Designing a minibinder against the ribosomal silencing factor RsfS

The binder covers a surface of RsfS from Coriobacteriales where strands and short helices display aromatic and aliphatic side chains, bordered by loops and several acidic residues. The binder itself is a helical protein of 76 residues. All structures and binding outcomes here are computed predictions, and none is measured in an assay.

Target sequence: MAVTPLELAKAAAVAADDKKATDLVLIDLCEASDVCDYFLICTAANAPQMDATVDAICEKVGANCGEKPLSIEGRAQTGWVLMDYGAVVVHVFRPEAREYFRLENLWGDAPRVDLS

Starting binder sequence: MSEAERAAERYLKKVKKRDVRLAFKLYMLLYGSGYLSEEERRREAREAREEFEEASREYPSSVRRLGEIILREIER

Folding the sequences together gives this model.
Amino acid sequence: MAVTPLELAKAAAVAADDKKATDLVLIDLCEASDVCDYFLICTAANAPQMDATVDAICEKVGANCGEKPLSIEGRAQTGWVLMDYGAVVVHVFRPEAREYFRLENLWGDAPRVDLS
Amino acid sequence: MSEAERAAERYLKKVKKRDVRLAFKLYMLLYGSGYLSEEERRREAREAREEFEEASREYPSSVRRLGEIILREIER
Repeated sequence: MAVTPLELAKAAAVAADDKKATDLVLIDLCEASDVCDYFLICTAANAPQMDATVDAICEKVGANCGEKPLSIEGRAQTGWVLMDYGAVVVHVFRPEAREYFRLENLWGDAPRVDLS
Repeated sequence: MSEAERAAERYLKKVKKRDVRLAFKLYMLLYGSGYLSEEERRREAREAREEFEEASREYPSSVRRLGEIILREIER
């Protein structure tokens, strides 16, 4: 049975949380944009944790959803990695890059999904 | 906020779904950190330019202009 974009996004969020990523935000773009259905944004403290977070997301989404990323852009060294699952886009930032880009502010009016 | 930064934010909101990855790549390179070597940065800029030229063929000139503003700053 096919997994919904929301279920995929939540699986990615669980994996990121398991690796101690912080400031997780899941943005619901279904009505606000043609770009994708969800952005998941999170913070990893350093490059090794960022790599671990990306790997954990790949493993969890693969195991739970049967999906692999269409592409992965960026590098842990630059402080931003993007994982494109089509309807869900995951952003993993180092803290300084998170504050510099302020990506979630571009969609400040879009609903957030409660992950607590 | 610079002209290129404003252009990047607008471009990201105007591209089609298939080009979202490229739009974020441009945004990433524009704001880049000191983490890439100069050679790596230049290679990434050339690759992004090539991808942009292919992707932008069907966009209105107003949208293409936004991408051009971003790329010229990245290539500086």

Each mutant is made from the running best, initially the starting design, and compared with it.

1. How would p.Glu9His change the binder's engagement with the target? Predicted engagement is about the same. In the binder's first helix, histidine rests against target Leu106 as glutamate does, so this contact seems not to need a negative charge. A salt bridge from binder Glu44 to target Arg75 disappears at no evident cost. The edit is not kept.

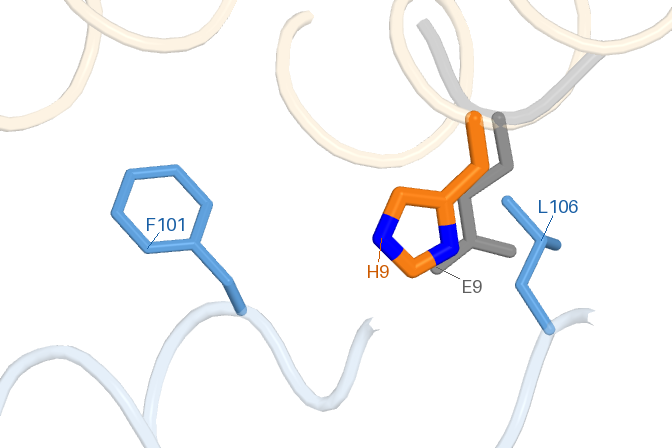
Binder p.Glu9His near target Phe101 and Leu106, with the old side chain gray, the new one orange and target residues blue. Throughout, dashed lines are the polar contacts of just the one model drawn; the text follows the consensus of the predictions, so the two can differ.

2. Does p.Lys25Phe raise, lower or preserve binding? It lowers predicted binding and is dropped. Binder Lys25, in the second helix, only grazes target Glu73, and the mutant cannot be placed reliably on the target. A bulky, uncharged ring may suit this acidic neighbour less well than lysine does.

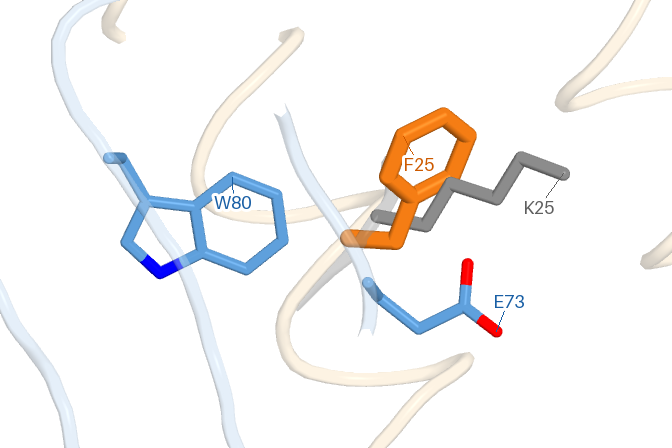
Binder p.Lys25Phe near target Glu73 and Trp80.

3. How would you characterise the impact of p.Lys17Gly on the bound state? The modelled bound state is essentially unaltered. In the loop after the binder's first helix, Lys17 lies against target Val35, whereas glycine only brushes Val35 and Asp34. Binder Leu12 also loses its packing against target Trp107. Lysine apparently contributes little here, and the running best stands.

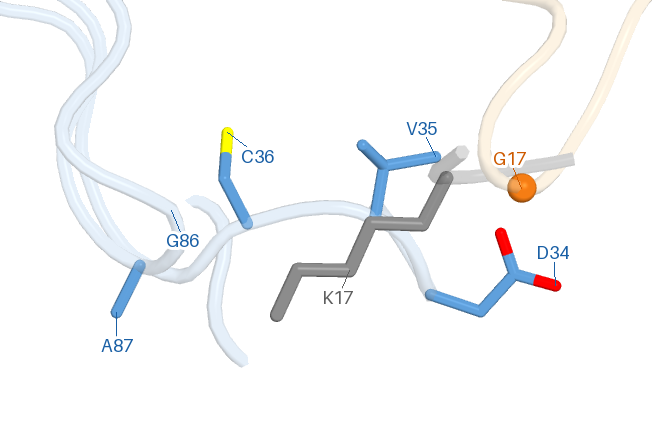
Binder p.Lys17Gly beside target Asp34, Val35 and Cys36.

4. How would p.Lys17Arg change engagement? It strengthens predicted engagement and becomes the running best. Arginine keeps the contact with target Val35 and adds a salt bridge to target Asp37. Since lysine is also positive, the gain probably reflects arginine's reach and broad guanidinium group. Elsewhere, target Arg75 loses both its bridge to binder Glu44 and its like-charge encounter with binder Arg43.

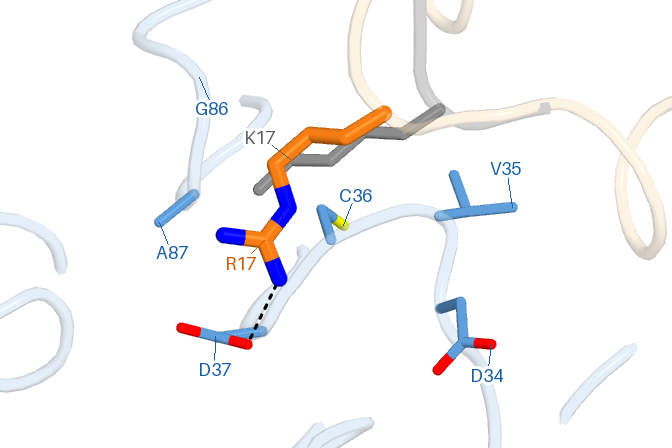
Binder p.Lys17Arg beside the target loop from Asp34 to Asp37.

5. Is binding raised, lowered or preserved by p.Met28Leu? Predicted binding is lowered, so methionine stays. From the binder's second helix, Met28 fits against target Glu73, Gly74, Trp80 and Leu82. Leucine yields no dependable bound arrangement. Both are hydrophobic, which suggests that shape matters here.

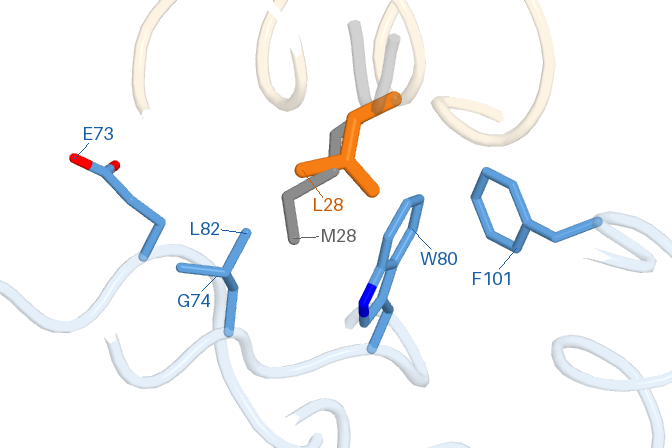
Binder p.Met28Leu among target Glu73, Gly74, Trp80 and Leu82.

6. What does p.Phe24Gln do to the bound state? The modelled bound state is greatly destabilised, and the edit is discarded. Binder Phe24, in the second helix, nestles among target Phe39, Trp80, Leu82, His91 and Leu103. With glutamine, the binder's placement becomes uncertain. A polar amide is probably a poor substitute for a ring in this largely nonpolar pocket.

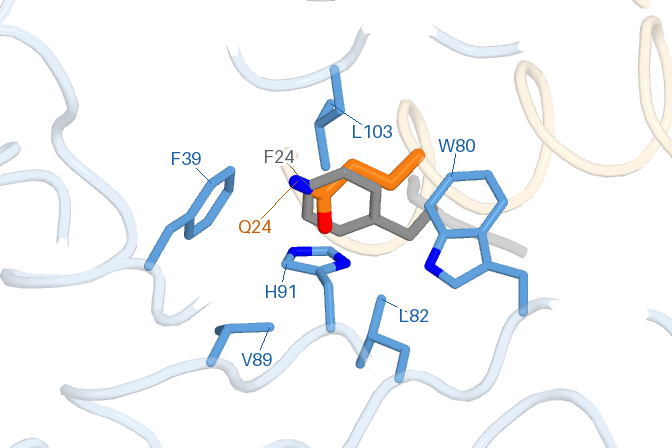
Binder p.Phe24Gln among target Phe39, Trp80, Leu82, His91 and Leu103.

7. How would p.Met28Glu/p.Tyr31His change engagement? Predicted engagement weakens, and neither edit is kept. Binder Tyr31, a helical turn beyond Met28, leans on target Tyr100 and Phe101, but the mutant's contacts cannot be read with confidence. Glutamate may be repelled by target Glu73, and histidine offers a smaller ring, though their effects cannot be separated.

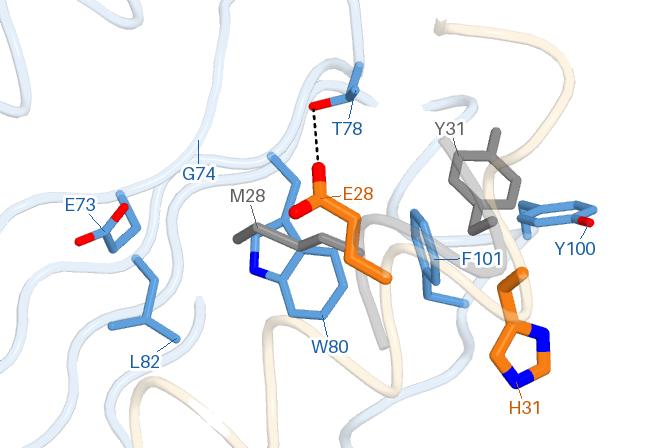
Binder p.Met28Glu/p.Tyr31His near target Glu73, Trp80, Tyr100 and Phe101.

8. Does p.Met28Ile raise, lower or preserve binding? It roughly preserves predicted binding, and the running best stands. Isoleucine retains target Glu73 and Trp80 but gives up Gly74 and Leu82. Binder Arg17 loses its salt bridge, while binder Glu5, Lys25 and Glu44 gain contacts that may compensate. Why isoleucine is tolerated better than leucine is unclear.

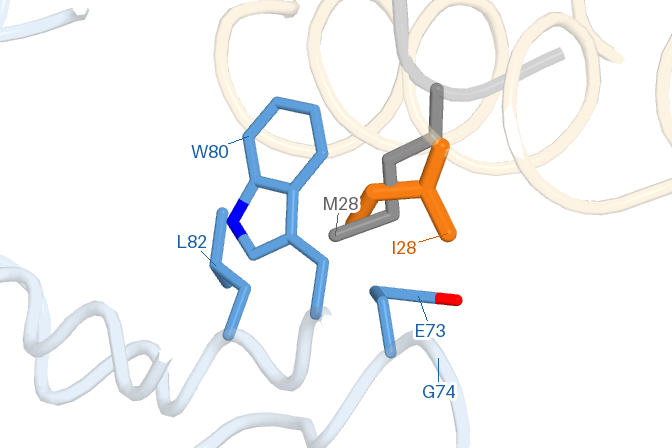
Binder p.Met28Ile among target Glu73, Gly74, Trp80 and Leu82.

9. How would you characterise the impact of p.Glu9Asp/p.Phe24Met on the bound state? It is predicted to be destabilised, and both edits are dropped. No trustworthy complex emerges. Aspartate shortens the side chain that meets target Leu106, and methionine removes the ring beside target Phe39 and Trp80. The glutamine mutant makes the lost ring a plausible cause, but neither edit is tested alone.

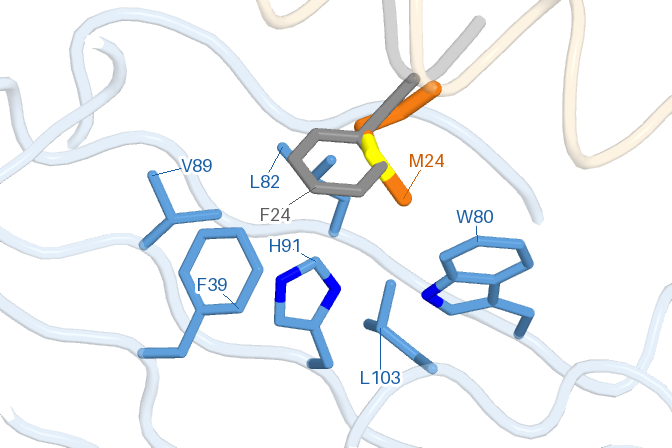
Binder p.Phe24Met among target Phe39, Trp80, Leu82 and Leu103.

10. How would p.Val15Gly change engagement? It weakens predicted engagement, so valine stays. Either residue in this binder loop only skims target Val35, but contacts shift elsewhere. Binder Lys13 loses its hydrogen bond to the backbone of target Leu106, and binder Met28 and Tyr31 leave target Glu73 and Tyr100, respectively. Gains, including a salt bridge from binder Lys25 to target Glu73, apparently fall short. Glycine may loosen the loop that positions the helices.

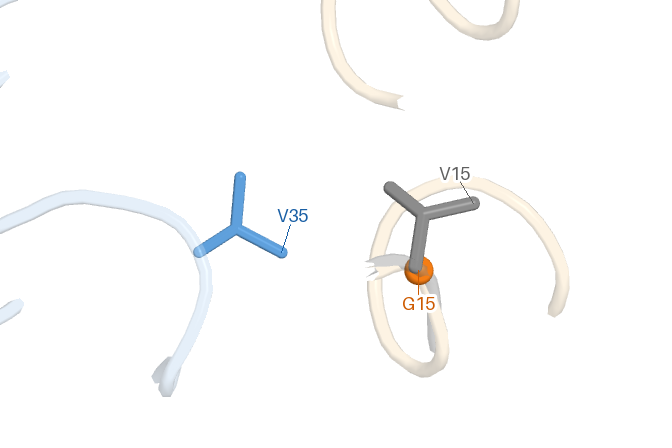
Binder p.Val15Gly near target Val35.

11. Is binding raised, lowered or preserved by p.Leu12Ser? Predicted binding falls sharply, and the edit is rejected. In the running best, first-helix Leu12 makes only glancing contact with target Val35, Leu106 and Trp107, yet serine leaves the binder without a well-defined position. Those contacts do not explain so large a loss. Leucine may instead support the binder's own fold.

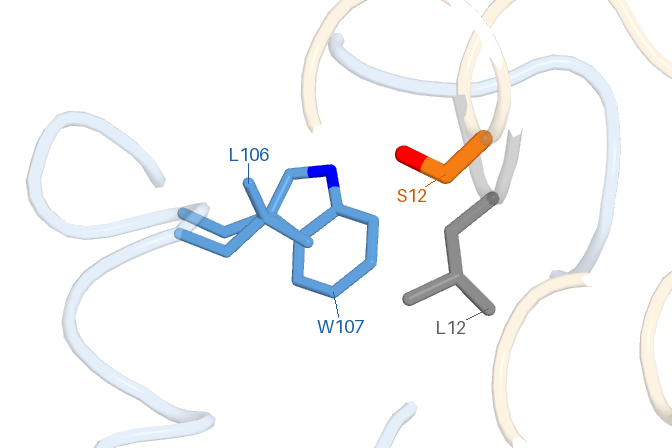
Binder p.Leu12Ser near target Leu106 and Trp107.

12. What does p.Phe24Tyr do to the bound state? The modelled bound state is destabilised, so phenylalanine stays. Tyrosine keeps the ring but gives no reliable fit. The pocket lined by target Phe39, Trp80 and Leu82 may lack room or a hydrogen-bond partner for the added hydroxyl.

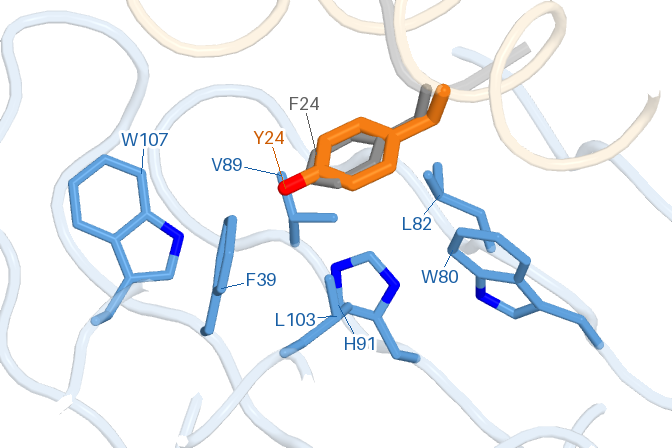
Binder p.Phe24Tyr among target Phe39, Trp80, Leu82, His91 and Trp107.

13. How would p.Tyr35Phe/p.Leu36Tyr change engagement? It strengthens predicted engagement, and both edits join the running best. At the end of the binder's second helix, Tyr35 meets target Thr78, whereas Phe35 also reaches Ala97, Tyr100 and Phe101. In the following loop, binder Leu36 grazes target Thr78 and Tyr36 makes no consistent contact. Binder Arg17 gains a hydrogen bond to the backbone of target Val35, and binder Phe24 and Lys25 pick up target Trp107 and Glu73, while binder Tyr31 leaves target Tyr100. Losing the hydroxyl may let Phe35 settle into a nonpolar patch, but the credit belongs to the pair.

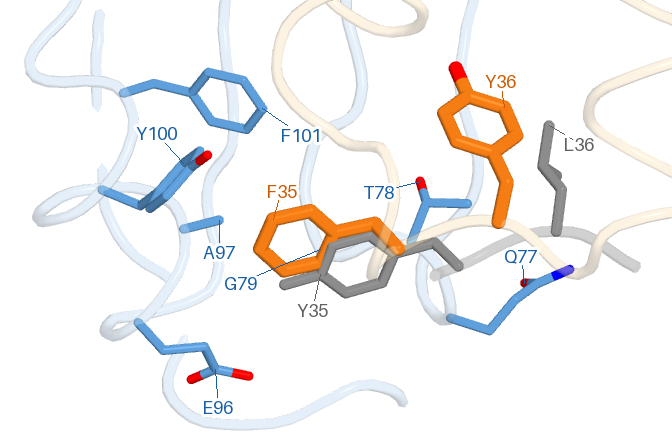
Binder p.Tyr35Phe/p.Leu36Tyr near target Thr78, Ala97, Tyr100 and Phe101.

14. Does p.Arg17Gly raise, lower or preserve binding? It greatly lowers predicted binding and is discarded. Binder Arg17 lies against target Val35, Cys36 and Gly86, hydrogen-bonds to the Val35 backbone and pairs with Asp37. Glycine keeps only a faint touch on Val35. A new salt bridge from binder Lys16 to target Asp34 seems unable to replace that network.

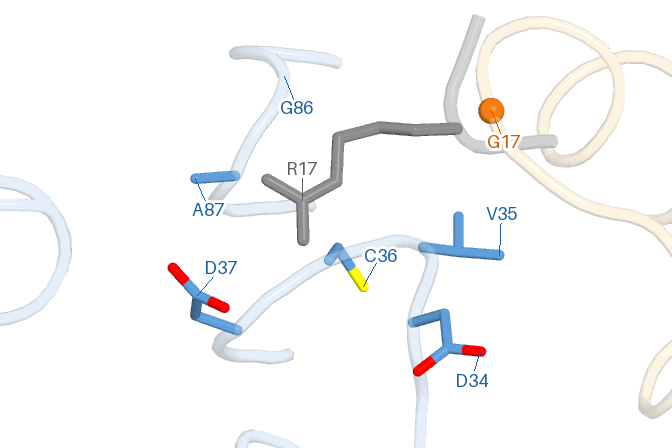
Binder p.Arg17Gly beside target Val35, Cys36, Asp37 and Gly86.

15. How would you characterise the impact of p.Arg17Ala on the bound state? It is predicted to be destabilised, so arginine stays. Alanine merely brushes target Asp34 and Val35, forfeiting the salt bridge and hydrogen bond. As with glycine, binder Phe24 loses target Trp107. Both results point to arginine's side chain, although the contacts do not clearly explain why alanine costs less.

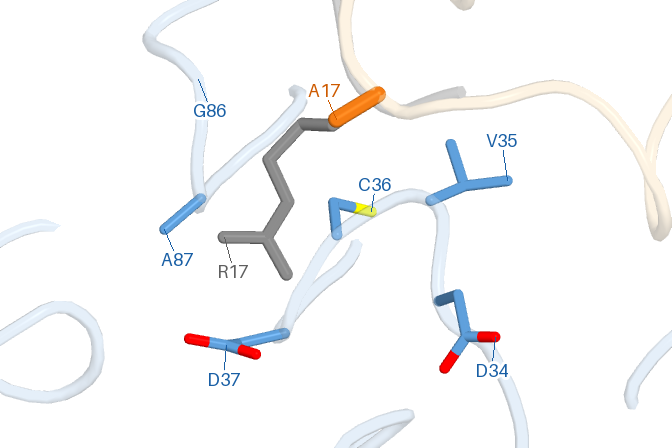
Binder p.Arg17Ala beside target Asp34, Val35 and Asp37.

16. How would p.Tyr31Leu change engagement? It strengthens predicted engagement and becomes the running best. Like tyrosine, leucine in the binder's second helix rests on target Phe101 and hydrogen-bonds through its backbone to target Tyr100. These unchanged contacts do not explain the gain, though a smaller nonpolar side chain may fit more easily beside binder Phe35.

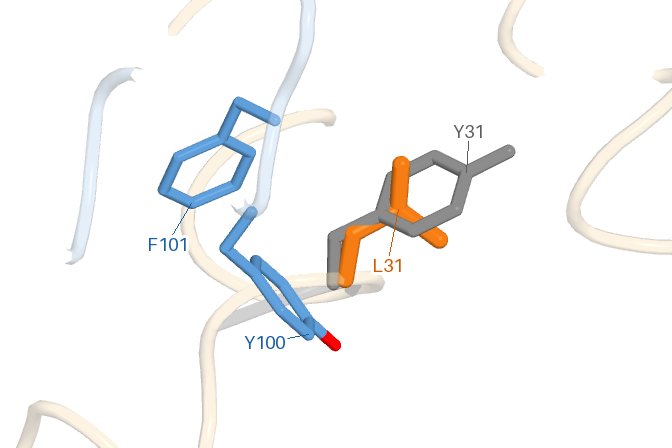
Binder p.Tyr31Leu beside target Tyr100 and Phe101.

The overall best design carries p.Lys17Arg/p.Tyr31Leu/p.Tyr35Phe/p.Leu36Tyr. It is predicted to bind far better than the starting design, with a confidently modelled interface.

Final binder sequence: MSEAERAAERYLKKVKRRDVRLAFKLYMLLLGSGFYSEEERRREAREAREEFEEASREYPSSVRRLGEIILREIER

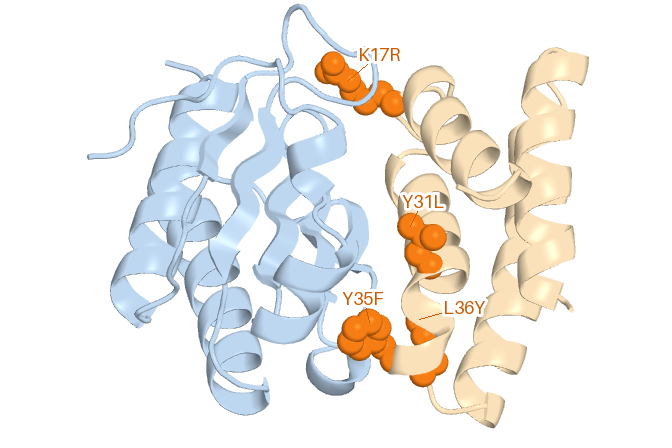
The whole final complex, with the target pale blue, the binder pale orange and the side chains that differ from the start as orange spheres.

The predictions favor a binder that lays a hydrophobic helix face across RsfS and anchors the preceding loop with arginine. Binder position 24 prefers phenylalanine for the pocket around target Phe39, Trp80 and Leu82. Binder position 17 prefers arginine, which reaches target Asp37 and the nearby backbone. Methionine or isoleucine suits binder position 28 against target Trp80, and leucine suits binder position 31 against target Phe101. Binder Phe35 and Tyr36 are favored as a pair: in the final model both meet target Thr78, and Phe35 also covers target Ala97, Tyr100 and Phe101.

Within the binder, the predictions argue against polar groups at 24, leucine at 28, phenylalanine at 25 and trading Arg17 for a small residue. They also favor keeping Leu12 and Val15 over serine and glycine, respectively, even though these positions have little direct contact with the target.